Biochemist: The target is a Gfo/Idh/MocA family oxidoreductase from Enterobacteriaceae: MTLNIGVIGTGAIGREHIRRITNNLSGAKIVAVTDVNAEAAKAAVDNYNLDAQVFPDDKTLIESGGVDAILVTSWGPAHQQSVMAGIKAGKYVFCEKPLATTAQGCME

The starting nanobody, numbered sequentially along its chain, is: QVQLQESGGGLVQAGGSLRLSCAASGSVSSSYTMTWYRQAPGKQREWVATMLKRGRALYASSVEGRFTLSRDNAKNTVYLQMNSLKPEDTAVYYCNLLQGLREYWGQGTQVTVSS

The two are predicted to dock like this:
Amino acid sequence: MTLNIGVIGTGAIGREHIRRITNNLSGAKIVAVTDVNAEAAKAAVDNYNLDAQVFPDDKTLIESGGVDAILVTSWGPAHQQSVMAGIKAGKYVFCEKPLATTAQGCME
Amino acid sequence: QVQLQESGGGLVQAGGSLRLSCAASGSVSSSYTMTWYRQAPGKQREWVATMLKRGRALYASSVEGRFTLSRDNAKNTVYLQMNSLKPEDTAVYYCNLLQGLREYWGQGTQVTVSS
Repeated sequence: MTLNIGVIGTGAIGREHIRRITNNLSGAKIVAVTDVNAEAAKAAVDNYNLDAQVFPDDKTLIESGGVDAILVTSWGPAHQQSVMAGIKAGKYVFCEKPLATTAQGCME
Repeated sequence: QVQLQESGGGLVQAGGSLRLSCAASGSVSSSYTMTWYRQAPGKQREWVATMLKRGRALYASSVEGRFTLSRDNAKNTVYLQMNSLKPEDTAVYYCNLLQGLREYWGQGTQVTVSS
């Protein structure tokens, strides 16, 4: 079936992944987006014409029943916090460049 | 601009049902996301459910299986069918519409579930 992805972070890396998922992957779609800058999240949804909810924070997105997997593209300590929250919520976690020696939680 | 009007709130006994409506008027496009939030006294506003632009619905885990979204495109109205209501569902329910970069909010409708 289709994998429903929530994107955390809509900076340059997040937008690159949005583009690739939208253009190149069958079986996955972006249904949720969040960014600490709410305007950036709205712009990503609008610019890429995503059929996605803009969530106010990563916790609400991660705990959503309609999101199967999260893609964590945020940097710094927020990156690891989102990864661990995804694991705790039983979601698949995809992450870009773990922040240092983060061990568990990223899907390989 | 867009105006939103919620309706359908009221008092109901636990286990009962209500249907909320969020009707959009004004310069409404065919491409919008409509979301229900709720806020109980003394609590933060929480996300409940979203009708995405293409008709897919997302639900908070606390309401999944009990609440169902539907939409009447001709009336630009989204409905929230709330079944098996619990006292903890008591709140003011607000609808939100995102169209392009603009968010619009309704005034809210009170839902009270007595035990």

Structural biologist: All structures and binding effects here are computed predictions, not laboratory measurements.

Biochemist: What does the binder swap R56→I do?

Structural biologist: R56, in CDR2, sits near target K29, another positive charge. Predicted affinity increases, making this the running best. I56 rests against target V31, so the swap probably trades repulsion for a hydrophobic contact.

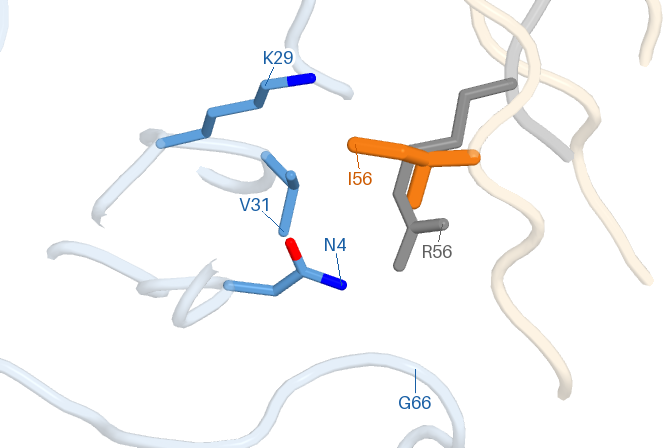
R56→I, with the old side chain gray, the new one orange and target N4, K29, V31 and G66 blue. Here and below, any dashes link polar atoms that lie close in one sampled model; a bond that most other predictions lack is treated as absent in the text.

Biochemist: And L58→F, in the same loop?

Structural biologist: L58 touches target V31, F55 and G66. Predicted binding is weaker. The ring reaches additional residues, but the binder shifts, and its Y59 loses a backbone hydrogen bond to target G65. The bulk may displace neighboring contacts.

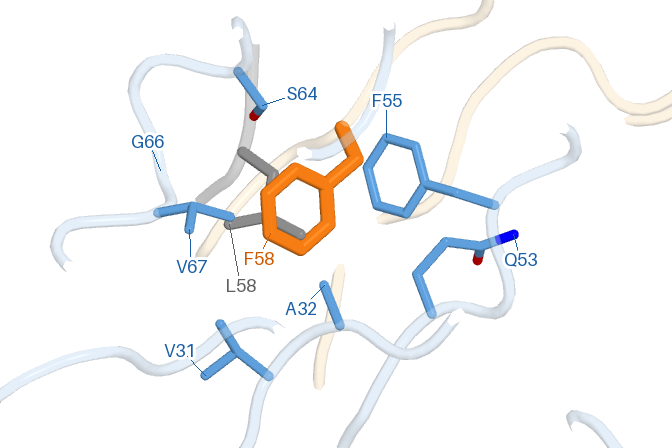
L58→F beside target V31, F55 and V67.

Biochemist: What about L58→Y?

Structural biologist: Replacing that same leucine greatly reduces predicted binding. No reliable pose emerges, so crowding is only a guess.

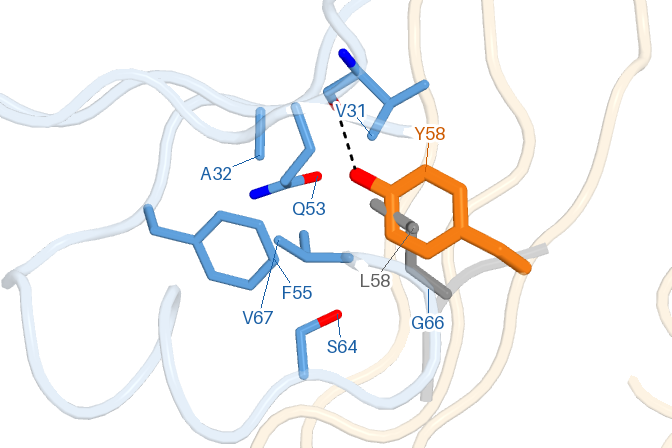
L58→Y beside target V31, F55 and G66.

Biochemist: How about I56→H with Y59→F?

Structural biologist: I56 touches target V31, and Y59 bonds to target G65, backbone to backbone. Predicted binding is improved, and both swaps enter the running best. H56 contacts target N4, K29, V31 and G66 and hydrogen-bonds to the G66 backbone, while F59 keeps the G65 bond. Histidine's polar ring plausibly suits this mixed surface, though neither swap is tested alone.

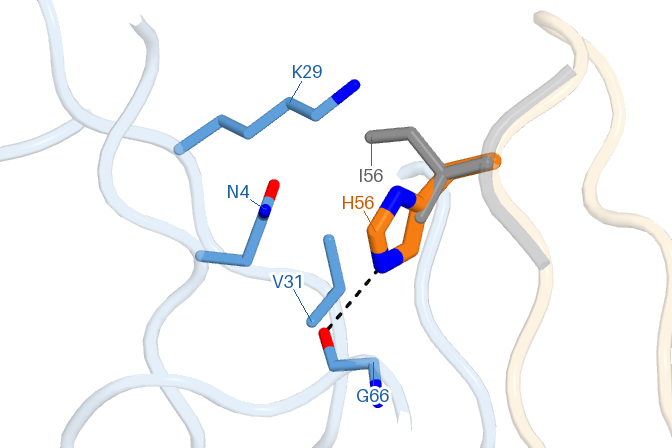
I56→H among target N4, K29, V31 and G66.

Biochemist: What happens with L52→N?

Structural biologist: L52, in CDR2, lies against target V31, D51 and A52. Predicted affinity decreases sharply. The binder has no dependable placement, perhaps because an amide cannot replace leucine's hydrophobic packing.

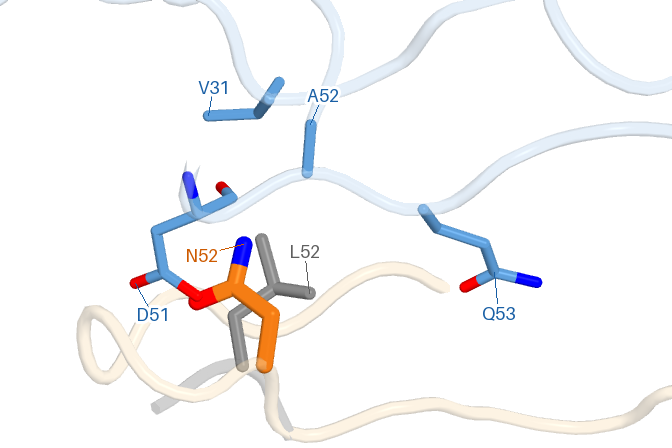
L52→N laid onto the earlier pose, near target V31, D51 and A52.

Biochemist: And L58→F with L101→A?

Structural biologist: L58 now touches target Q53, F55 and G66; L101, in CDR3, has no lasting contact. Predicted binding is much weaker. A101 makes none either, and F58 reaches further while binder W47 loses target Q53 and S64. The ring may again disturb its neighbors.

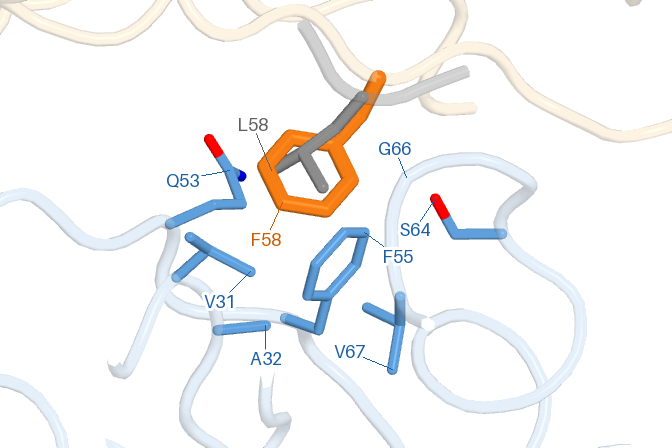
L58→F near target A32, Q53 and F55.

Biochemist: What about L52→Y plus K53→R?

Structural biologist: L52 covers target V31, D51 and A52, and K53 holds target D51 through packing and a backbone hydrogen bond. Predicted affinity decreases steeply, leaving no trustworthy pose. Tyrosine may be too large, but this variant cannot separate the swaps.

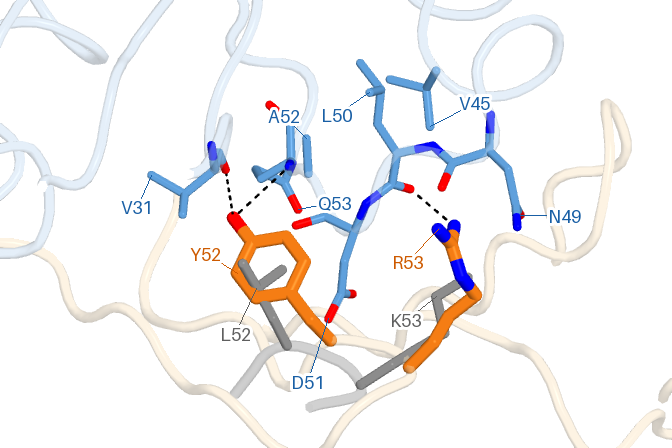
L52→Y and K53→R near target V31, N49 and D51.

Biochemist: And L52→H alone?

Structural biologist: With the same leucine replaced, predicted binding is greatly reduced. The pose is uncertain, but asparagine and histidine together suggest that this spot prefers a nonpolar side chain.

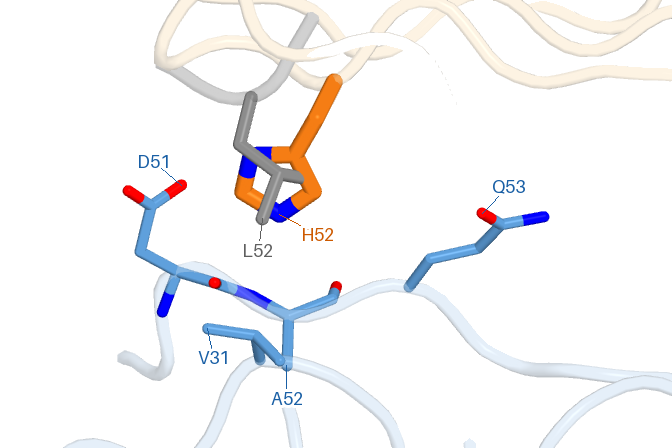
L52→H beside target V31, D51 and A52.

Biochemist: How does T50→S with F59→M fare?

Structural biologist: T50, in CDR2, touches and hydrogen-bonds to target Q53; F59 bonds to the target G65 backbone. Predicted binding is far weaker. Both replacements keep those interactions, so their own contacts don't explain it. Elsewhere, changes are mixed, including binder W47 losing target Q53.

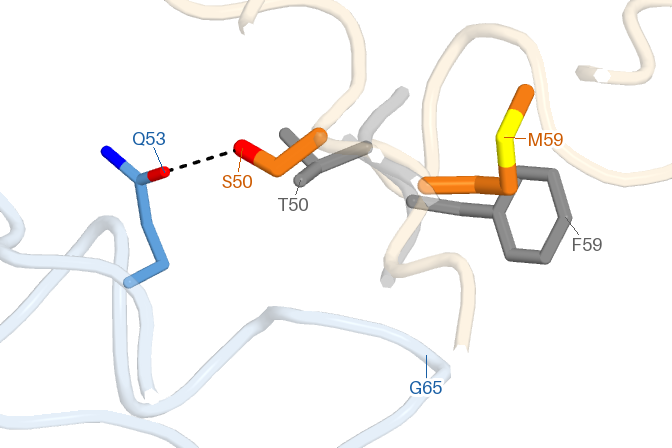
T50→S and F59→M with target Q53 and G65.

Biochemist: What about H56→R with L58→F?

Structural biologist: H56 spans target N4, K29, V31 and G66, and L58 meets target Q53, F55 and G66. Predicted affinity decreases greatly, with no clear placement. Renewed repulsion from target K29 and the ring's bulk could both contribute.

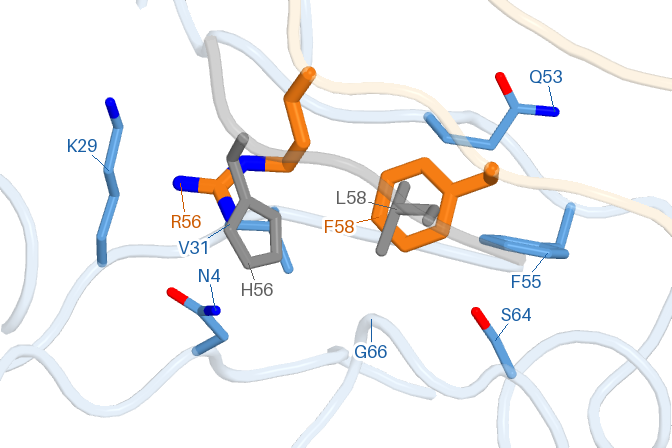
H56→R and L58→F near target K29, V31 and F55.

Biochemist: And T50→V?

Structural biologist: T50 hydrogen-bonds to target Q53. Predicted binding is reduced. Valine, similar in shape, still touches Q53, but the bond disappears and the binder moves, suggesting that the hydroxyl matters.

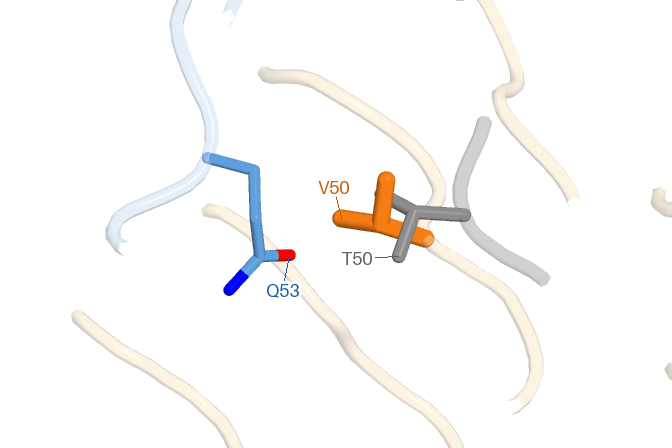
T50→V beside target Q53.

Biochemist: Suppose L52→N accompanies L58→T?

Structural biologist: Between them, these leucines cover target V31, D51, A52, Q53, F55 and G66. The variant has much weaker predicted binding. Its pose is unresolved, plausibly because both sites lose hydrophobic surface.

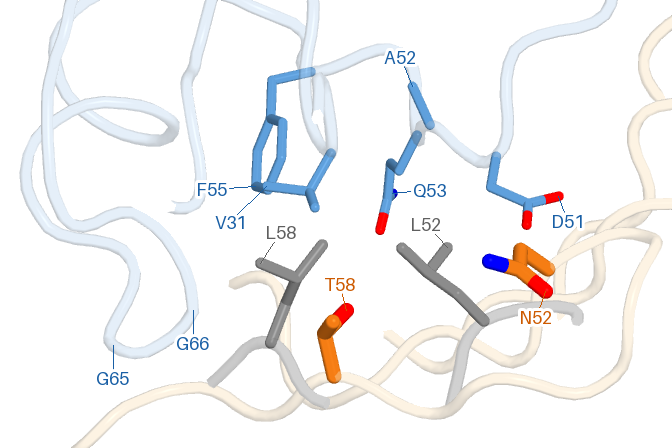
L52→N and L58→T near target V31, A52 and F55.

Biochemist: What about K53→R with L98→K?

Structural biologist: K53 contacts target D51, while L98, in CDR3, has no stable partner. Predicted binding is stronger, and the pair joins the running best. R53 keeps D51 and adds hydrogen bonds to the side chain and backbone of target N49; K98 makes no steady contact. Arginine's reach and multiple donors offer a likely explanation, although K98 may contribute indirectly.

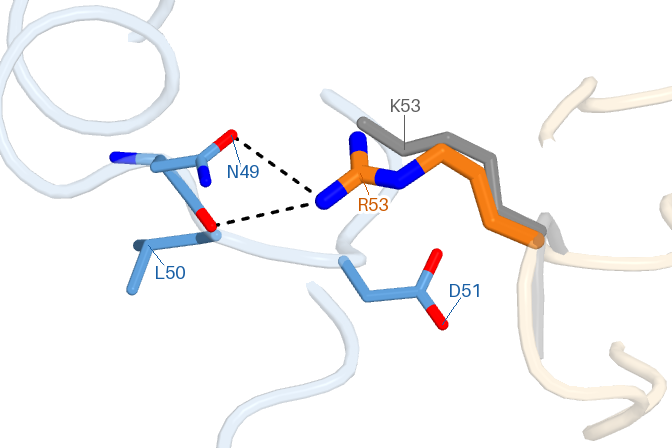
K53→R beside target N49, L50 and D51.

Biochemist: And A57→L?

Structural biologist: A57, in CDR2, only grazes target G65 and G66. Predicted binding is essentially unchanged, so alanine stays. Leucine also just brushes them, apparently finding little to fill.

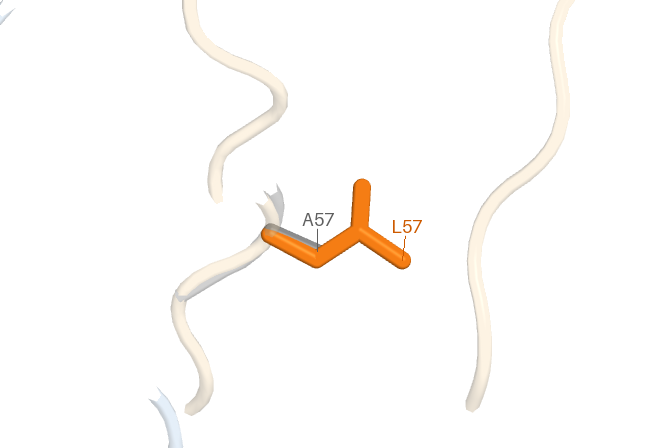
A57→L, with no target residue close enough to draw.

Biochemist: What if A57→L comes with E103→T?

Structural biologist: A57 skims the same glycines, and E103, in CDR3, has no persistent contact. Predicted affinity decreases. The replacements change neither situation. Since A57→L alone is neutral, E103→T or the combination seems responsible, for reasons the contacts don't reveal.

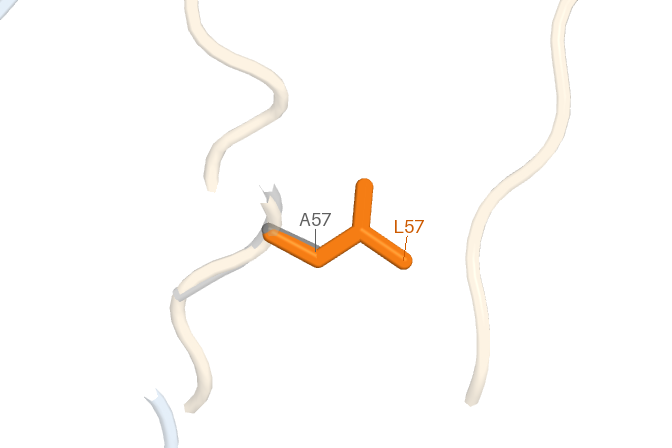
A57→L in the paired variant, with no target residue in drawing range.

Biochemist: How about R53→Q with F59→H?

Structural biologist: R53 bonds to target N49 and D51, and F59 to target G65. Predicted binding is sharply reduced. The binder shifts, Q53 retains only its backbone bond to D51, and H59 loses steady contact. Binder W47 also leaves target Q53, F55 and T60. Either swap might unseat the loop.

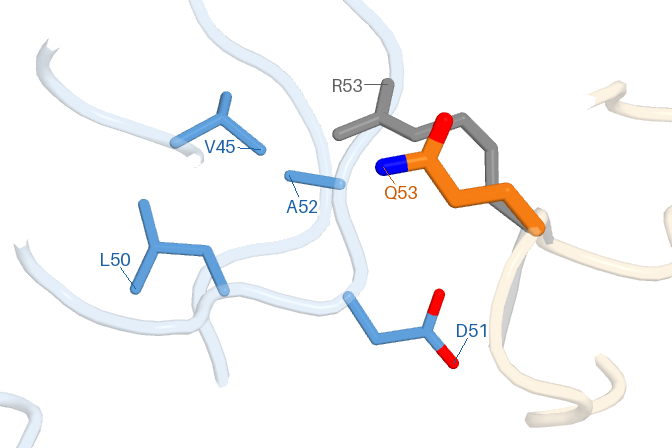
R53→Q, with the old binder laid onto the new pose, near target V45, L50 and D51.

Biochemist: And R53→K with L58→D?

Structural biologist: R53 holds target N49 and D51; L58 lies against target V31, Q53, F55 and G66. Predicted affinity decreases markedly, and no reliable pose remains. Burying a charge on that largely nonpolar patch is probably costly, and lysine may forfeit the N49 bonds.

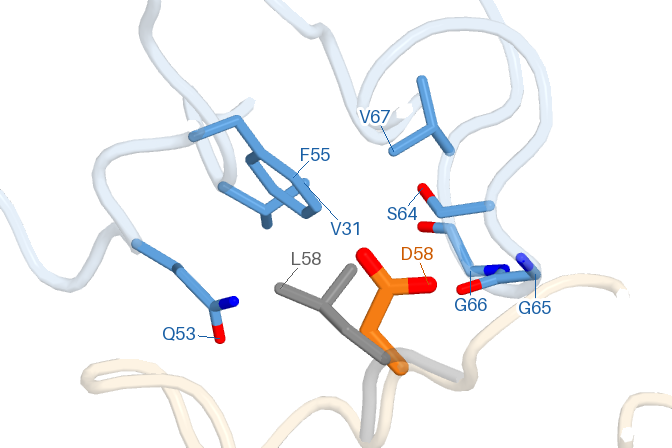
L58→D laid onto the earlier pose, near target V31, F55 and G66.

Biochemist: What about R53→P with L58→F?

Structural biologist: The same contacts are at stake. Predicted binding is far weaker, without a credible placement. Proline lacks a backbone NH and could distort the loop, while phenylalanine may crowd its site.

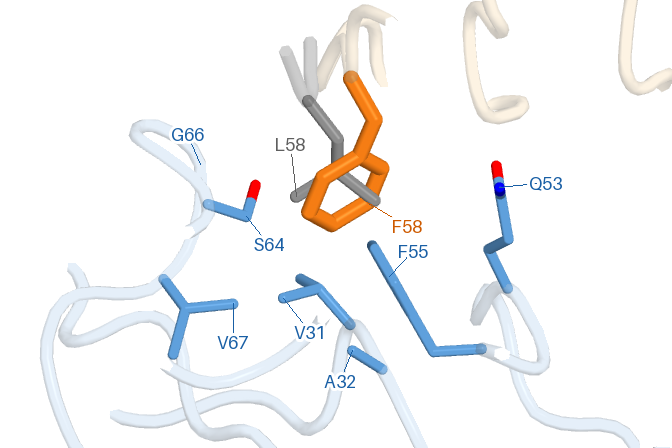
L58→F among target V31, Q53, F55 and G66.

Biochemist: And H56→R with F59→Y?

Structural biologist: H56 touches target N4, K29, V31 and G66, and F59 bonds to target G65. Predicted affinity decreases greatly. R56 hydrogen-bonds to N4 and touches K29 but loses V31 and G66, while Y59 loses G65. Tyrosine makes that bond in earlier designs, so it may be the combination that loosens this edge.

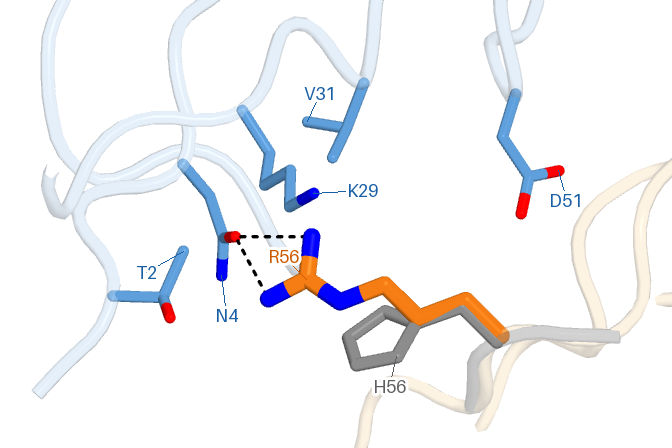
H56→R, with the old binder laid onto the new pose, near target N4, K29 and V31.

Biochemist: Which design is best overall?

Structural biologist: The one carrying K53→R, R56→H, Y59→F and L98→K. Its predicted binding is much stronger than the starting design's, with a confidently modelled interface: QVQLQESGGGLVQAGGSLRLSCAASGSVSSSYTMTWYRQAPGKQREWVATMLRRGHALFASSVEGRFTLSRDNAKNTVYLQMNSLKPEDTAVYYCNLKQGLREYWGQGTQVTVSS

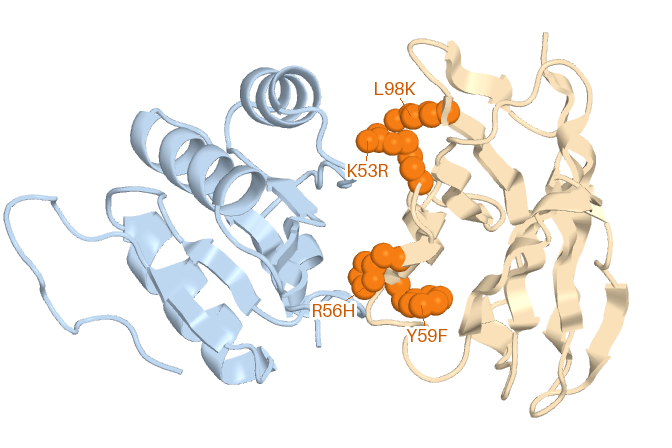
The final complex, target pale blue and binder pale orange, with changed side chains as orange spheres.

Biochemist: So what does this target want from a binder?

Structural biologist: The predictions favor an interface carried by CDR2, with framework W47 against target Q53, F55, T60 and S64. They favor leucines at binder positions 52 and 58 around target V31, threonine at 50 bonding to target Q53, and backbone bonds from binder 53 and 54 to target D51 and from binder 59 to target G65. Arginine at 53 appears suited to target N49, and histidine at 56 to the surface around target G66, though each arrives with another swap.

They disfavor polar or aromatic replacements for either leucine, losing the hydroxyl at 50, and arginine at 56 beside target K29. Extra bulk at 57 brings no predicted gain.